Questions and answers on an antibody against bacterial CorC

The target is CorC, a bacterial protein associated with magnesium and cobalt efflux; the sequence used here may be only one domain of it.

Target sequence: MSSSSGEIEDEYDEEEDIDFRQLSRHTWTVRALASIEDFNDAFDTHFSDEEVDTIGGLVMQAFGHLPARGESIDIDGYQFKVAMADSRRIIQVHVKLPDDAPQPKLEE

The binder is an antibody Fv with a heavy chain (HC) and a light chain (LC), each numbered sequentially from its first residue.

Starting binder: VH: EVQLVESGGGLVQPGGSLRLSCVASGLTDDVLAMSWVRQAPGKGLEWVSAIIVNVDKTYYSDSVKGRFTISRDSSMNTLYLQMDSLRVEDTAVYFCARGLNFILRKNRLIPGGLDYWGQGTLVTVSS VL: QSVVTQPPSVSAAPGQKVTISCSGGSFDVGDYFVSWYQQLPGTAPKLLIYDNDKRASGIPDRFSGSKSGTSATLDITGLQTGDEADYYCGTNGDGSSFWVFGGGTKLTVL

Predicted starting complex, target first:
Amino acid sequence: MSSSSGEIEDEYDEEEDIDFRQLSRHTWTVRALASIEDFNDAFDTHFSDEEVDTIGGLVMQAFGHLPARGESIDIDGYQFKVAMADSRRIIQVHVKLPDDAPQPKLEE
Amino acid sequence: EVQLVESGGGLVQPGGSLRLSCVASGLTDDVLAMSWVRQAPGKGLEWVSAIIVNVDKTYYSDSVKGRFTISRDSSMNTLYLQMDSLRVEDTAVYFCARGLNFILRKNRLIPGGLDYWGQGTLVTVSS
Amino acid sequence: QSVVTQPPSVSAAPGQKVTISCSGGSFDVGDYFVSWYQQLPGTAPKLLIYDNDKRASGIPDRFSGSKSGTSATLDITGLQTGDEADYYCGTNGDGSSFWVFGGGTKLTVL
Repeated sequence: MSSSSGEIEDEYDEEEDIDFRQLSRHTWTVRALASIEDFNDAFDTHFSDEEVDTIGGLVMQAFGHLPARGESIDIDGYQFKVAMADSRRIIQVHVKLPDDAPQPKLEE
Repeated sequence: EVQLVESGGGLVQPGGSLRLSCVASGLTDDVLAMSWVRQAPGKGLEWVSAIIVNVDKTYYSDSVKGRFTISRDSSMNTLYLQMDSLRVEDTAVYFCARGLNFILRKNRLIPGGLDYWGQGTLVTVSS
Repeated sequence: QSVVTQPPSVSAAPGQKVTISCSGGSFDVGDYFVSWYQQLPGTAPKLLIYDNDKRASGIPDRFSGSKSGTSATLDITGLQTGDEADYYCGTNGDGSSFWVFGGGTKLTVL
């Protein structure tokens, strides 16, 4: 039985999710739901968001099927490895930047 | 199995210098950030200095800026804090600590919490 | 410079619950992350909670963290006498500081 009175119980917990966390000098954990726009801003890249909106979508499009955990693919020199997936979608990837990629900027 | 061990503390007069060392062992992941944190007797924790090792960038609290220098050796096993122009208010136990991996948000690196701590080395500045 | 405020002390009986607050006037839920530390008498601090609500390895689930608005909380349930310690929150500053700790809270288990 759910409330039907119009009171909104929508807790927006996804605001606390972390899209990008550094694993090593050149490797990052990236949520599949991270937008391509946010990724491009963070890593100074130019992946297209005309056909898909999220990193998970970009990676799935590149594979052409739902990949399993541990599968990887290179897109423009960036290696995307599936770190977590369920039966329907990619949840999280590990992204290895090219050795010569710009480092994310530190605030000053 | 992770251990951070500080050394180099001792008794020094105001205006003197000390060099603290922190030797790390048992770390299996890349170390991306290290900090010095101090605690004066009966007082709370005060962050002192940090180094971000992948870009060799250093940070200092206002209370030590210009007097203390953080550095590390190229092997990544040892962190240093050179303390010059010491004052009585620098008396504290000095801890080294490892930072959690950075979060990147809106093109901004956000430091993580401090997940491993040494047991500290006492610095006493007294005439 | 950012100021992070904690109550100076809290107390409760064994088996009870305590809540320790951590607030800064400029905290924004979306801009920074809070971690919590336990310091038993005569020892080094130990990480309890990172990223607002994630427990560090080996920390029992009776320790929990949350963040709402401009404040964060550490909840400790099922209090034990061994929980008697000082507790600190820590976070990145609001753009003028790299890191900052709260003033600390002494927990007494009566």

The site on the target centres on an exposed strand, Phe20 to Ser24, with Trp28 and Ala42 nearby. Beside it lie the loop residues Asp17 and Ile18, an acidic helix containing Glu11 and Glu14, and a tail running from Pro104 to Glu108. The site therefore mixes greasy patches, many acids and a few basic residues such as Arg21. Both the structures and the outcomes below are computer predictions judged at the interface, not laboratory measurements. Each candidate is compared with the working design, the best found so far.

Could HC Asn101Leu + HC Phe102His + HC Leu104Tyr cost the binder some of its grip on the target?
Result: Yes, the predicted grip loosens by a wide margin, and the working design stays. All three sit in the third heavy-chain loop. Asn101 hydrogen-bonds to target Arg21 and Gln22, Phe102 pairs through its backbone with Gln22, and Leu104 pairs with Phe20 and fills a greasy pocket by Trp28. The new model is too uncertain to show what replaces these contacts. Changing three neighbours at once may disturb the loop's pairing with the strand, but no single replacement can be blamed.

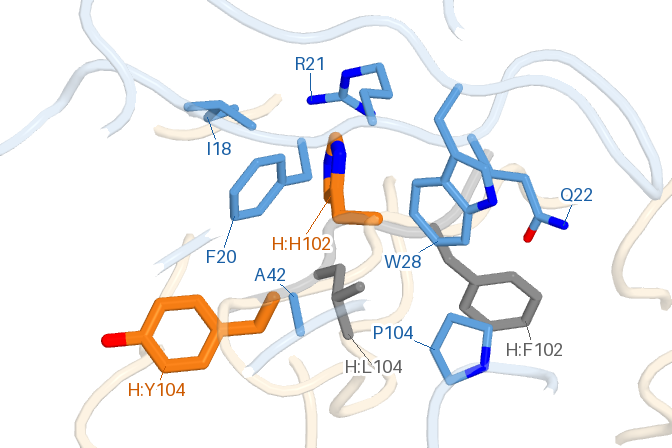
Close-up of HC Leu104Tyr and HC Phe102His, laid onto the earlier design's pose, near target Phe20, Gln22 and Trp28; old side chains are gray, new ones orange and target residues blue. Each close-up shows one of several predicted models, with close polar atoms joined by dashes; the text goes by what most predictions agree on, which may be fewer bonds.

Is it true, as my colleague thinks, that the HC Lys57Asn + HC Arg108Tyr + LC Asp51Thr candidate binds more poorly than the working design?
Result: Yes, your colleague is right as far as the prediction goes, and the drop is large; the working design is kept. Lys57, in the second heavy-chain loop, forms a salt bridge with target Glu108; Arg108, in the third, forms one with Glu107; and LC Asp51 forms one with Arg21. None of the new side chains carries a full charge, so the likely reason is the loss of these attractions. The candidate's own pose is not reliable enough to confirm it.

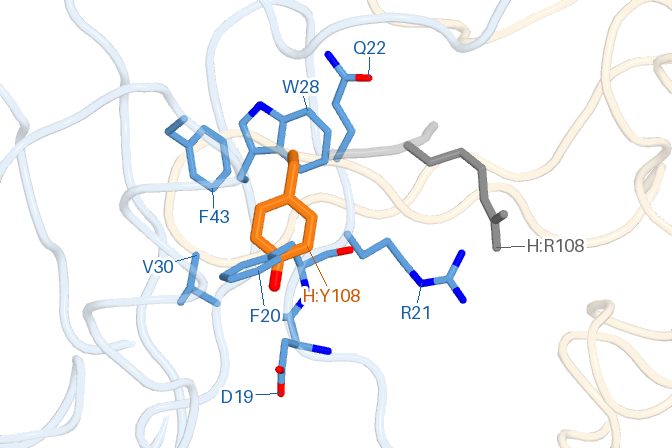
Close-up of HC Arg108Tyr, laid onto the earlier design's pose, with target Arg21, Gln22 and Trp28 among the residues drawn.

I'm sorry to bother you, but is HC Asp30Asn + HC Tyr59Gln + HC Asn107Ser a favourable change for binding the target?
Result: No, it is predicted to be clearly unfavourable, by a large step, so the working design does not change. Asp30, in the first heavy-chain loop, packs against target Ser24. Tyr59 only grazes Leu106, and Asn107 sits loosely near Asp41, Ala42 and Lys105. These are modest contacts, and with no dependable model of the candidate they do not explain so large a loss.

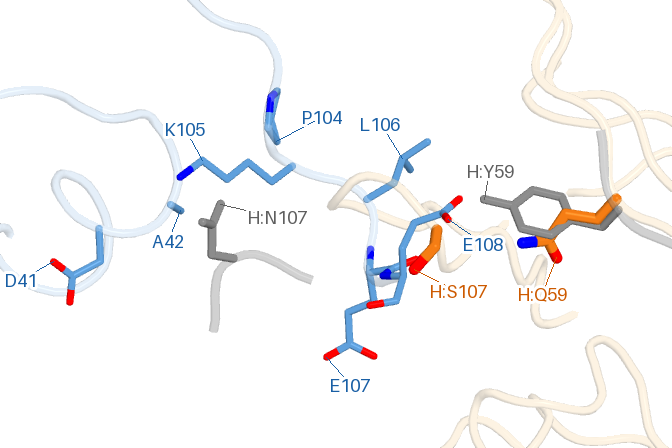
Close-up of HC Asn107Ser and HC Tyr59Gln, laid onto the earlier design's pose, near target Ala42, Lys105 and Leu106.

Would LC Asp28Gly + LC Val29Ser + LC Asp53Asn tighten or loosen the grip on the target?
Result: Tighten it, according to the prediction, and this candidate becomes the working design. The three positions, in the first and second light-chain loops, touch nothing steadily before or after. Elsewhere, LC Asn52 gains a hydrogen bond to target Glu14, HC Leu32 packs on Ser24, and HC Asn101 trades its backbone hydrogen bond to Arg21 for packing on that residue. Removing two negative charges from loops facing an acidic helix may ease repulsion.

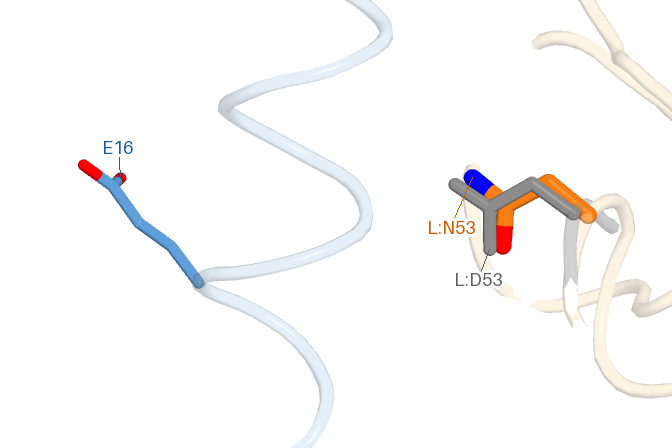
Close-up of LC Asp53Asn with target Glu16.

Would the HC Val31Thr + HC Ile52Val + HC Asn101Gly candidate hurt the binder's grip on the target?
Result: No, it is predicted to improve it, and the three replacements are carried forward. Thr31, like Val31, makes no steady contact, while Val52 gives up Ile52's packing on target Leu106. Gly101 restores a backbone hydrogen bond to Arg21. The pose shifts: LC Asp51 now packs on Ile18, but HC Arg108 leaves Glu107 and LC Asn52 loses its bond to Glu14. LC Lys54 also no longer crowds the like-charged Arg21, and that relief may help outweigh the losses.

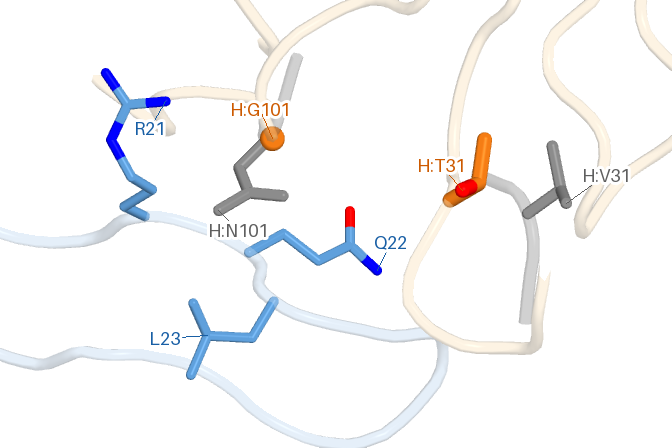
Close-up of HC Asn101Gly and HC Val31Thr with target Arg21, Gln22 and Leu23.

Could HC Lys57His + HC Phe102Arg + HC Leu104Val cost the binder some of its grip on the target?
Result: Yes, a much looser grip is predicted, and the working design stands. Lys57 lies near target Glu108, Phe102 pairs by backbone with Gln22, and Leu104 packs among Phe20, Trp28, Ala42, Pro104 and Leu106. The candidate's contacts cannot be read with confidence. Valine is smaller than leucine and probably fills that pocket less well, though the other two replacements may matter as much.

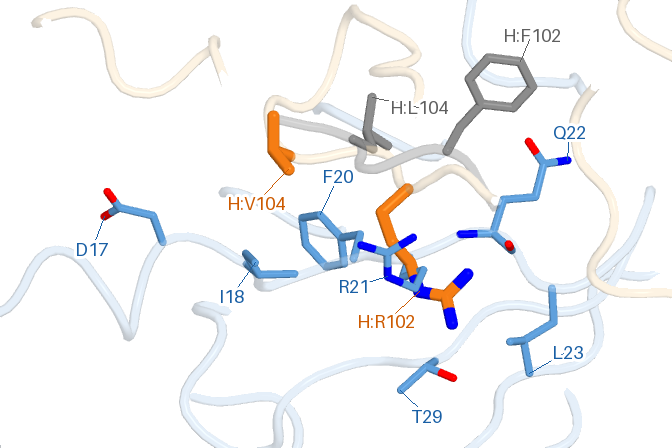
Close-up of HC Leu104Val and HC Phe102Arg, laid onto the earlier design's pose, near target Phe20, Arg21 and Gln22.

My colleague suspects that HC Lys57Ile + HC Arg108Met + LC Phe33Tyr binds more poorly than the working design. Is that so?
Result: Yes, your colleague's view matches the prediction: binding is weaker, though not drastically, and the candidate is set aside. Ile57 now brushes target Leu106 instead of Glu108. Position 108 has no steady contact either way, and LC Tyr33 packs on Ile18 just as Phe33 does. Losing two positive charges near an acidic tail is a plausible cause.

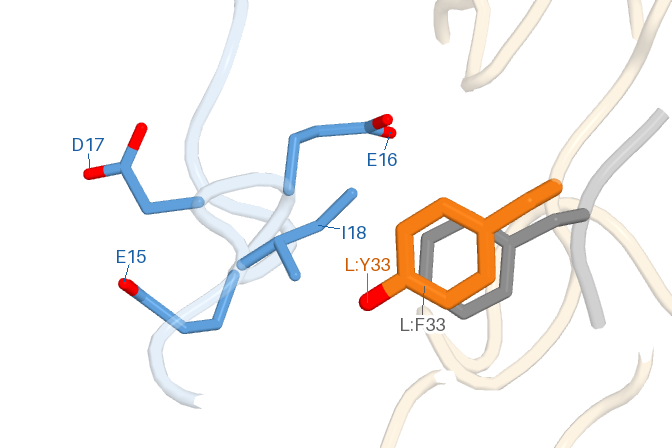
Close-up of LC Phe33Tyr with target Glu15, Asp17 and Ile18 among the residues drawn.

Could you say whether HC Tyr59Phe + HC Asn107Asp + LC Asp51Asn is a favourable change for binding the target?
Result: No, it is predicted to be strongly unfavourable, and the working design remains. Phe59 does gain packing on target Leu106, and the shifted pose adds a salt bridge from LC Lys54 to Glu15, with HC Val52 packing on Leu106 and HC Arg108 on Glu107. Yet LC Asn51 loses both the salt bridge to Arg21 and the packing on Ile18, and HC Gly101 drops its backbone hydrogen bond to Arg21. The missing charge at LC 51 is a likely contributor.

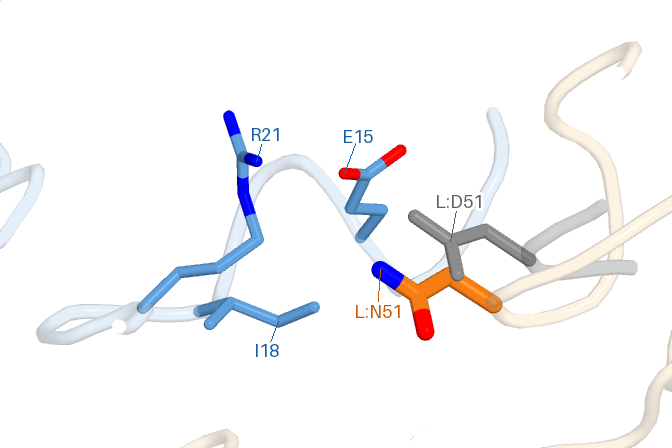
Close-up of LC Asp51Asn with target Glu15, Ile18 and Arg21.

Would HC Leu104Ile + LC Asp51Ser + LC Asn53Asp tighten or loosen the grip on the target?
Result: Loosen it, and by a lot in the prediction; nothing is carried forward. Leu104 fills the greasy pocket around target Trp28, LC Asp51 holds Arg21 by charge, and LC Asn53 sits near Glu15. No trustworthy pose shows what becomes of them. Serine cannot supply the charge that pairs with Arg21, which probably contributes.

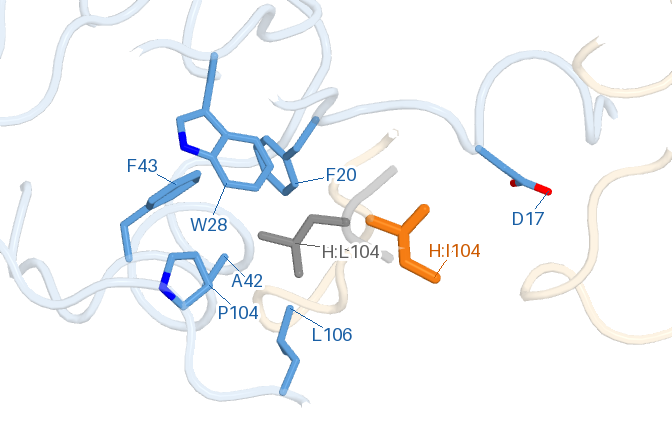
Close-up of HC Leu104Ile, laid onto the earlier design's pose, near target Phe20, Trp28 and Pro104.

Would the HC Leu32Tyr + HC Leu104Tyr + HC Arg105Lys candidate hurt the binder's grip on the target?
Result: No, the prediction is that it would improve it, and it becomes the working design. Tyr32 gives up Leu32's packing on target Gln22 and Ser24, and Lys105 stays near Asp17 as Arg105 did. Tyr104 keeps the backbone pairing with Phe20 and the packing on Phe20, Trp28, Ala42 and Pro104, losing only Leu106. As the pose shifts, HC Val52 and Lys57 cover Leu106, and Lys57's side chain hydrogen-bonds to the backbone of Glu107. An aromatic ring may suit this greasy, aromatic pocket, although the gain belongs to the trio.

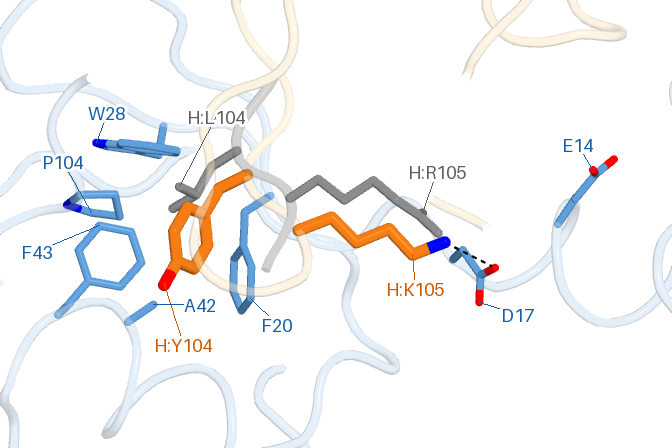
Close-up of HC Leu104Tyr and HC Arg105Lys with target Asp17, Phe20, Trp28 and Pro104 among the residues drawn.

Could HC Tyr59Phe + HC Arg108Lys + HC Gly112Asp cost the binder some of its grip on the target?
Result: Yes, the predicted grip is far looser, so the working design holds its place. On paper there are gains: Phe59 packs on target Leu106 and Asp112 forms a salt bridge with Arg21, while Lys108 stays near Glu107 as Arg108 did. Against them, HC Lys57 loses its hydrogen bond to Glu107 and HC Gly101 its backbone bond to Arg21. Those losses may contribute, but they hardly account for the whole drop.

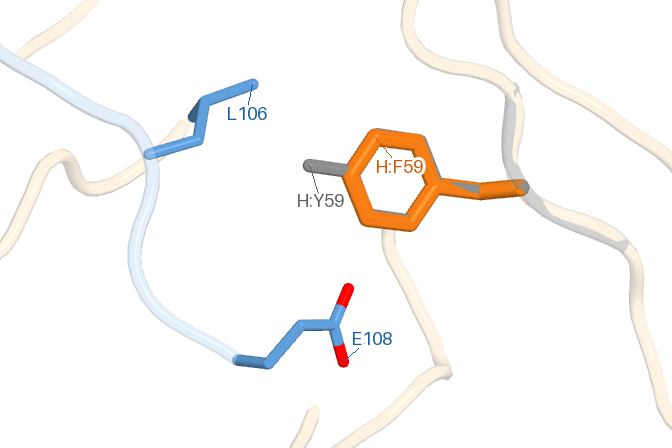
Close-up of HC Tyr59Phe, the old binder laid onto the new pose, with target Leu106 and Glu108.

Does HC Leu100Val + HC Tyr104Arg + LC Gly30Asn bind more poorly than the working design, as my colleague believes?
Result: Yes, the prediction sides with your colleague, and the loss is large; the working design is unchanged. Leu100 only skims target Arg21 and LC Gly30 touches nothing steadily, whereas Tyr104 sits in the pocket of Phe20, Trp28, Ala42 and Pro104. The candidate's pose is unclear. Arginine's charge is probably a poor match for that greasy pocket.

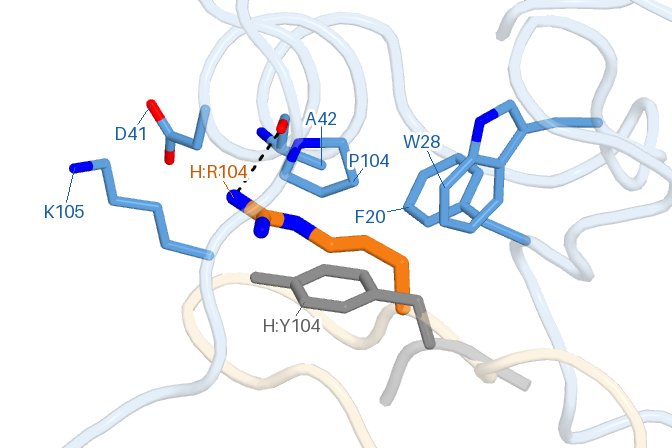
Close-up of HC Tyr104Arg with target Phe20, Trp28, Ala42 and Pro104 among the residues drawn.

Is HC Gly101Ile + HC Tyr104Trp + LC Ser29Leu a favourable change for binding the target?
Result: No, it is predicted to be very unfavourable, and it is not adopted. Gly101 bonds through its backbone to target Arg21, Tyr104 occupies the pocket by Trp28, and LC Ser29 has no steady contact. What the new residues do cannot be seen reliably. Isoleucine's bulk may not fit where the loop runs close to the strand, but tryptophan at 104 could equally be at fault.

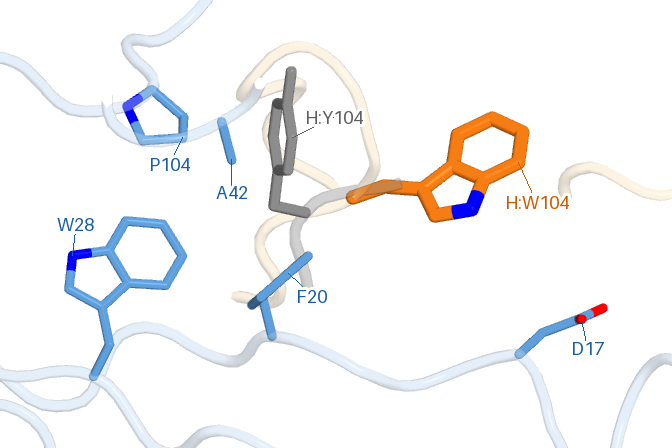
Close-up of HC Tyr104Trp, laid onto the earlier design's pose, near target Phe20, Trp28, Ala42 and Pro104.

Would HC Asp29Leu + HC Ile103Thr + LC Asp51Leu tighten or loosen the grip on the target?
Result: Loosen it considerably, by the prediction, leaving the working design in place. Asp29 lies near target Leu23, Ile103 packs on Ile18 and Arg21, and LC Asp51 packs on Ile18 and pairs with Arg21's charge. The model of the candidate is too unsure to show new contacts. Leucine at LC 51 cannot make that salt bridge, a probable part of the loss.

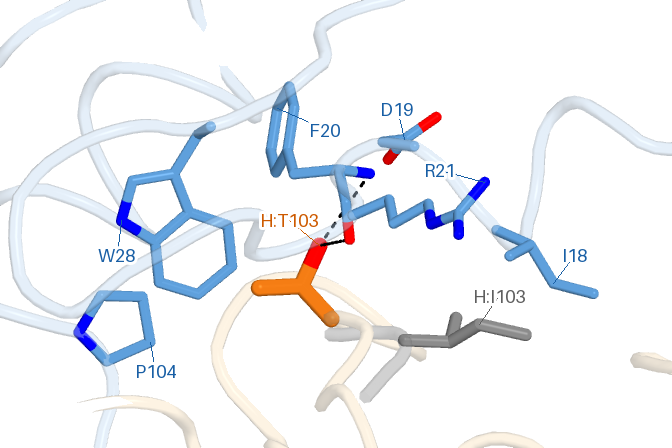
Close-up of HC Ile103Thr with target Ile18, Arg21 and Trp28 among the residues drawn.

Would the HC Asp30Tyr + HC Val55Thr + LC Lys54Arg candidate hurt the binder's grip on the target?
Result: No, binding is predicted to hold about steady, and with no gain the working design is retained. Tyr30 loses Asp30's salt bridge with target Arg25 and most of its contact with Ser24. Thr55 and LC Arg54 lose only faint contacts, with Leu106 and Ile18. In return, the side chains of HC Thr31 and HC Lys105 hydrogen-bond to the backbones of Arg25 and Asp17. These gains may offset the losses.

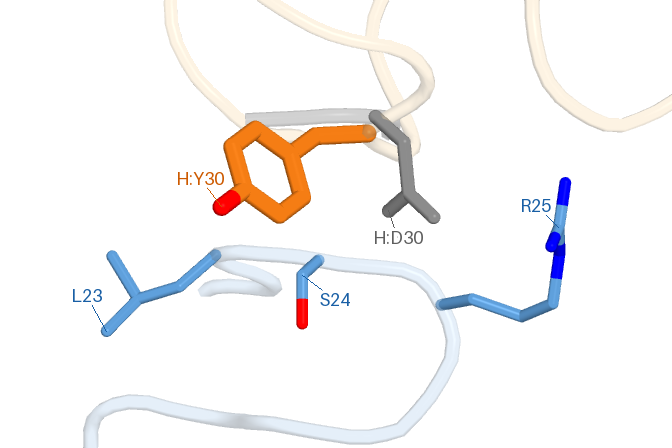
Close-up of HC Asp30Tyr with target Leu23, Ser24 and Arg25.

Which design comes out best overall? It is the candidate that brought in HC Leu32Tyr + HC Leu104Tyr + HC Arg105Lys on top of the two earlier accepted sets. It is predicted to bind far better than the starting binder, with a confidently modelled interface, though whether it really binds is unknown.

Final binder: VH: EVQLVESGGGLVQPGGSLRLSCVASGLTDDTYAMSWVRQAPGKGLEWVSAIVVNVDKTYYSDSVKGRFTISRDSSMNTLYLQMDSLRVEDTAVYFCARGLGFIYKKNRLIPGGLDYWGQGTLVTVSS VL: QSVVTQPPSVSAAPGQKVTISCSGGSFGSGDYFVSWYQQLPGTAPKLLIYDNNKRASGIPDRFSGSKSGTSATLDITGLQTGDEADYYCGTNGDGSSFWVFGGGTKLTVL

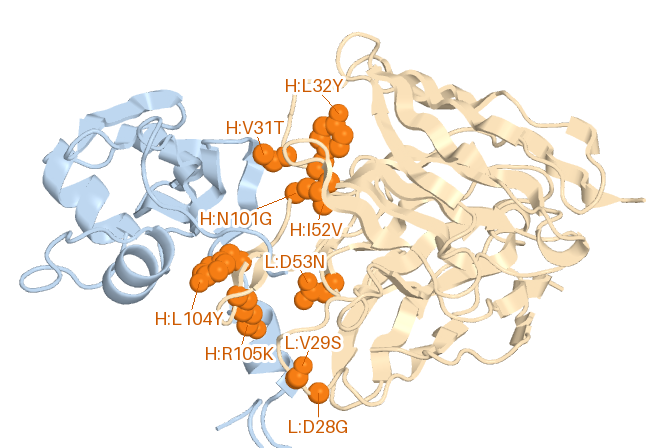
The whole final complex, with the target pale blue, the binder pale orange, and side chains that differ from the start shown as orange spheres.

What does this target want from a binder? The predictions favor a third heavy-chain loop that pairs with the Phe20 to Gln22 strand. At HC 104 they favor a greasy side chain, with tyrosine in the best design; valine, isoleucine, arginine and tryptophan appear only in weaker candidates, and tyrosine itself appears in one poor early combination. At HC 101 glycine looks suitable, while leucine and isoleucine do not. HC Phe102 and Ile103 are best left alone.

Charge matters at the edges. LC Asp51 faces target Arg21, and all four uncharged substitutes there belong to much weaker candidates. HC Lys57 suits the acidic tail, and its uncharged or weakly basic substitutes also fare worse. HC Arg108 is worth keeping too, though its contact is unsteady and even lysine appears in a poor candidate. HC Tyr59 is another to keep: phenylalanine packs on Leu106, yet both candidates carrying it fall far behind. HC 30 seems more forgiving, since a tyrosine there came with no net change.

Avoid extra negative charge in the light-chain loops near the acidic helix, and avoid trading away the charges that pair with Arg21 or the tail. Since replacements were always tested in threes, these remain leanings about single positions, not proofs.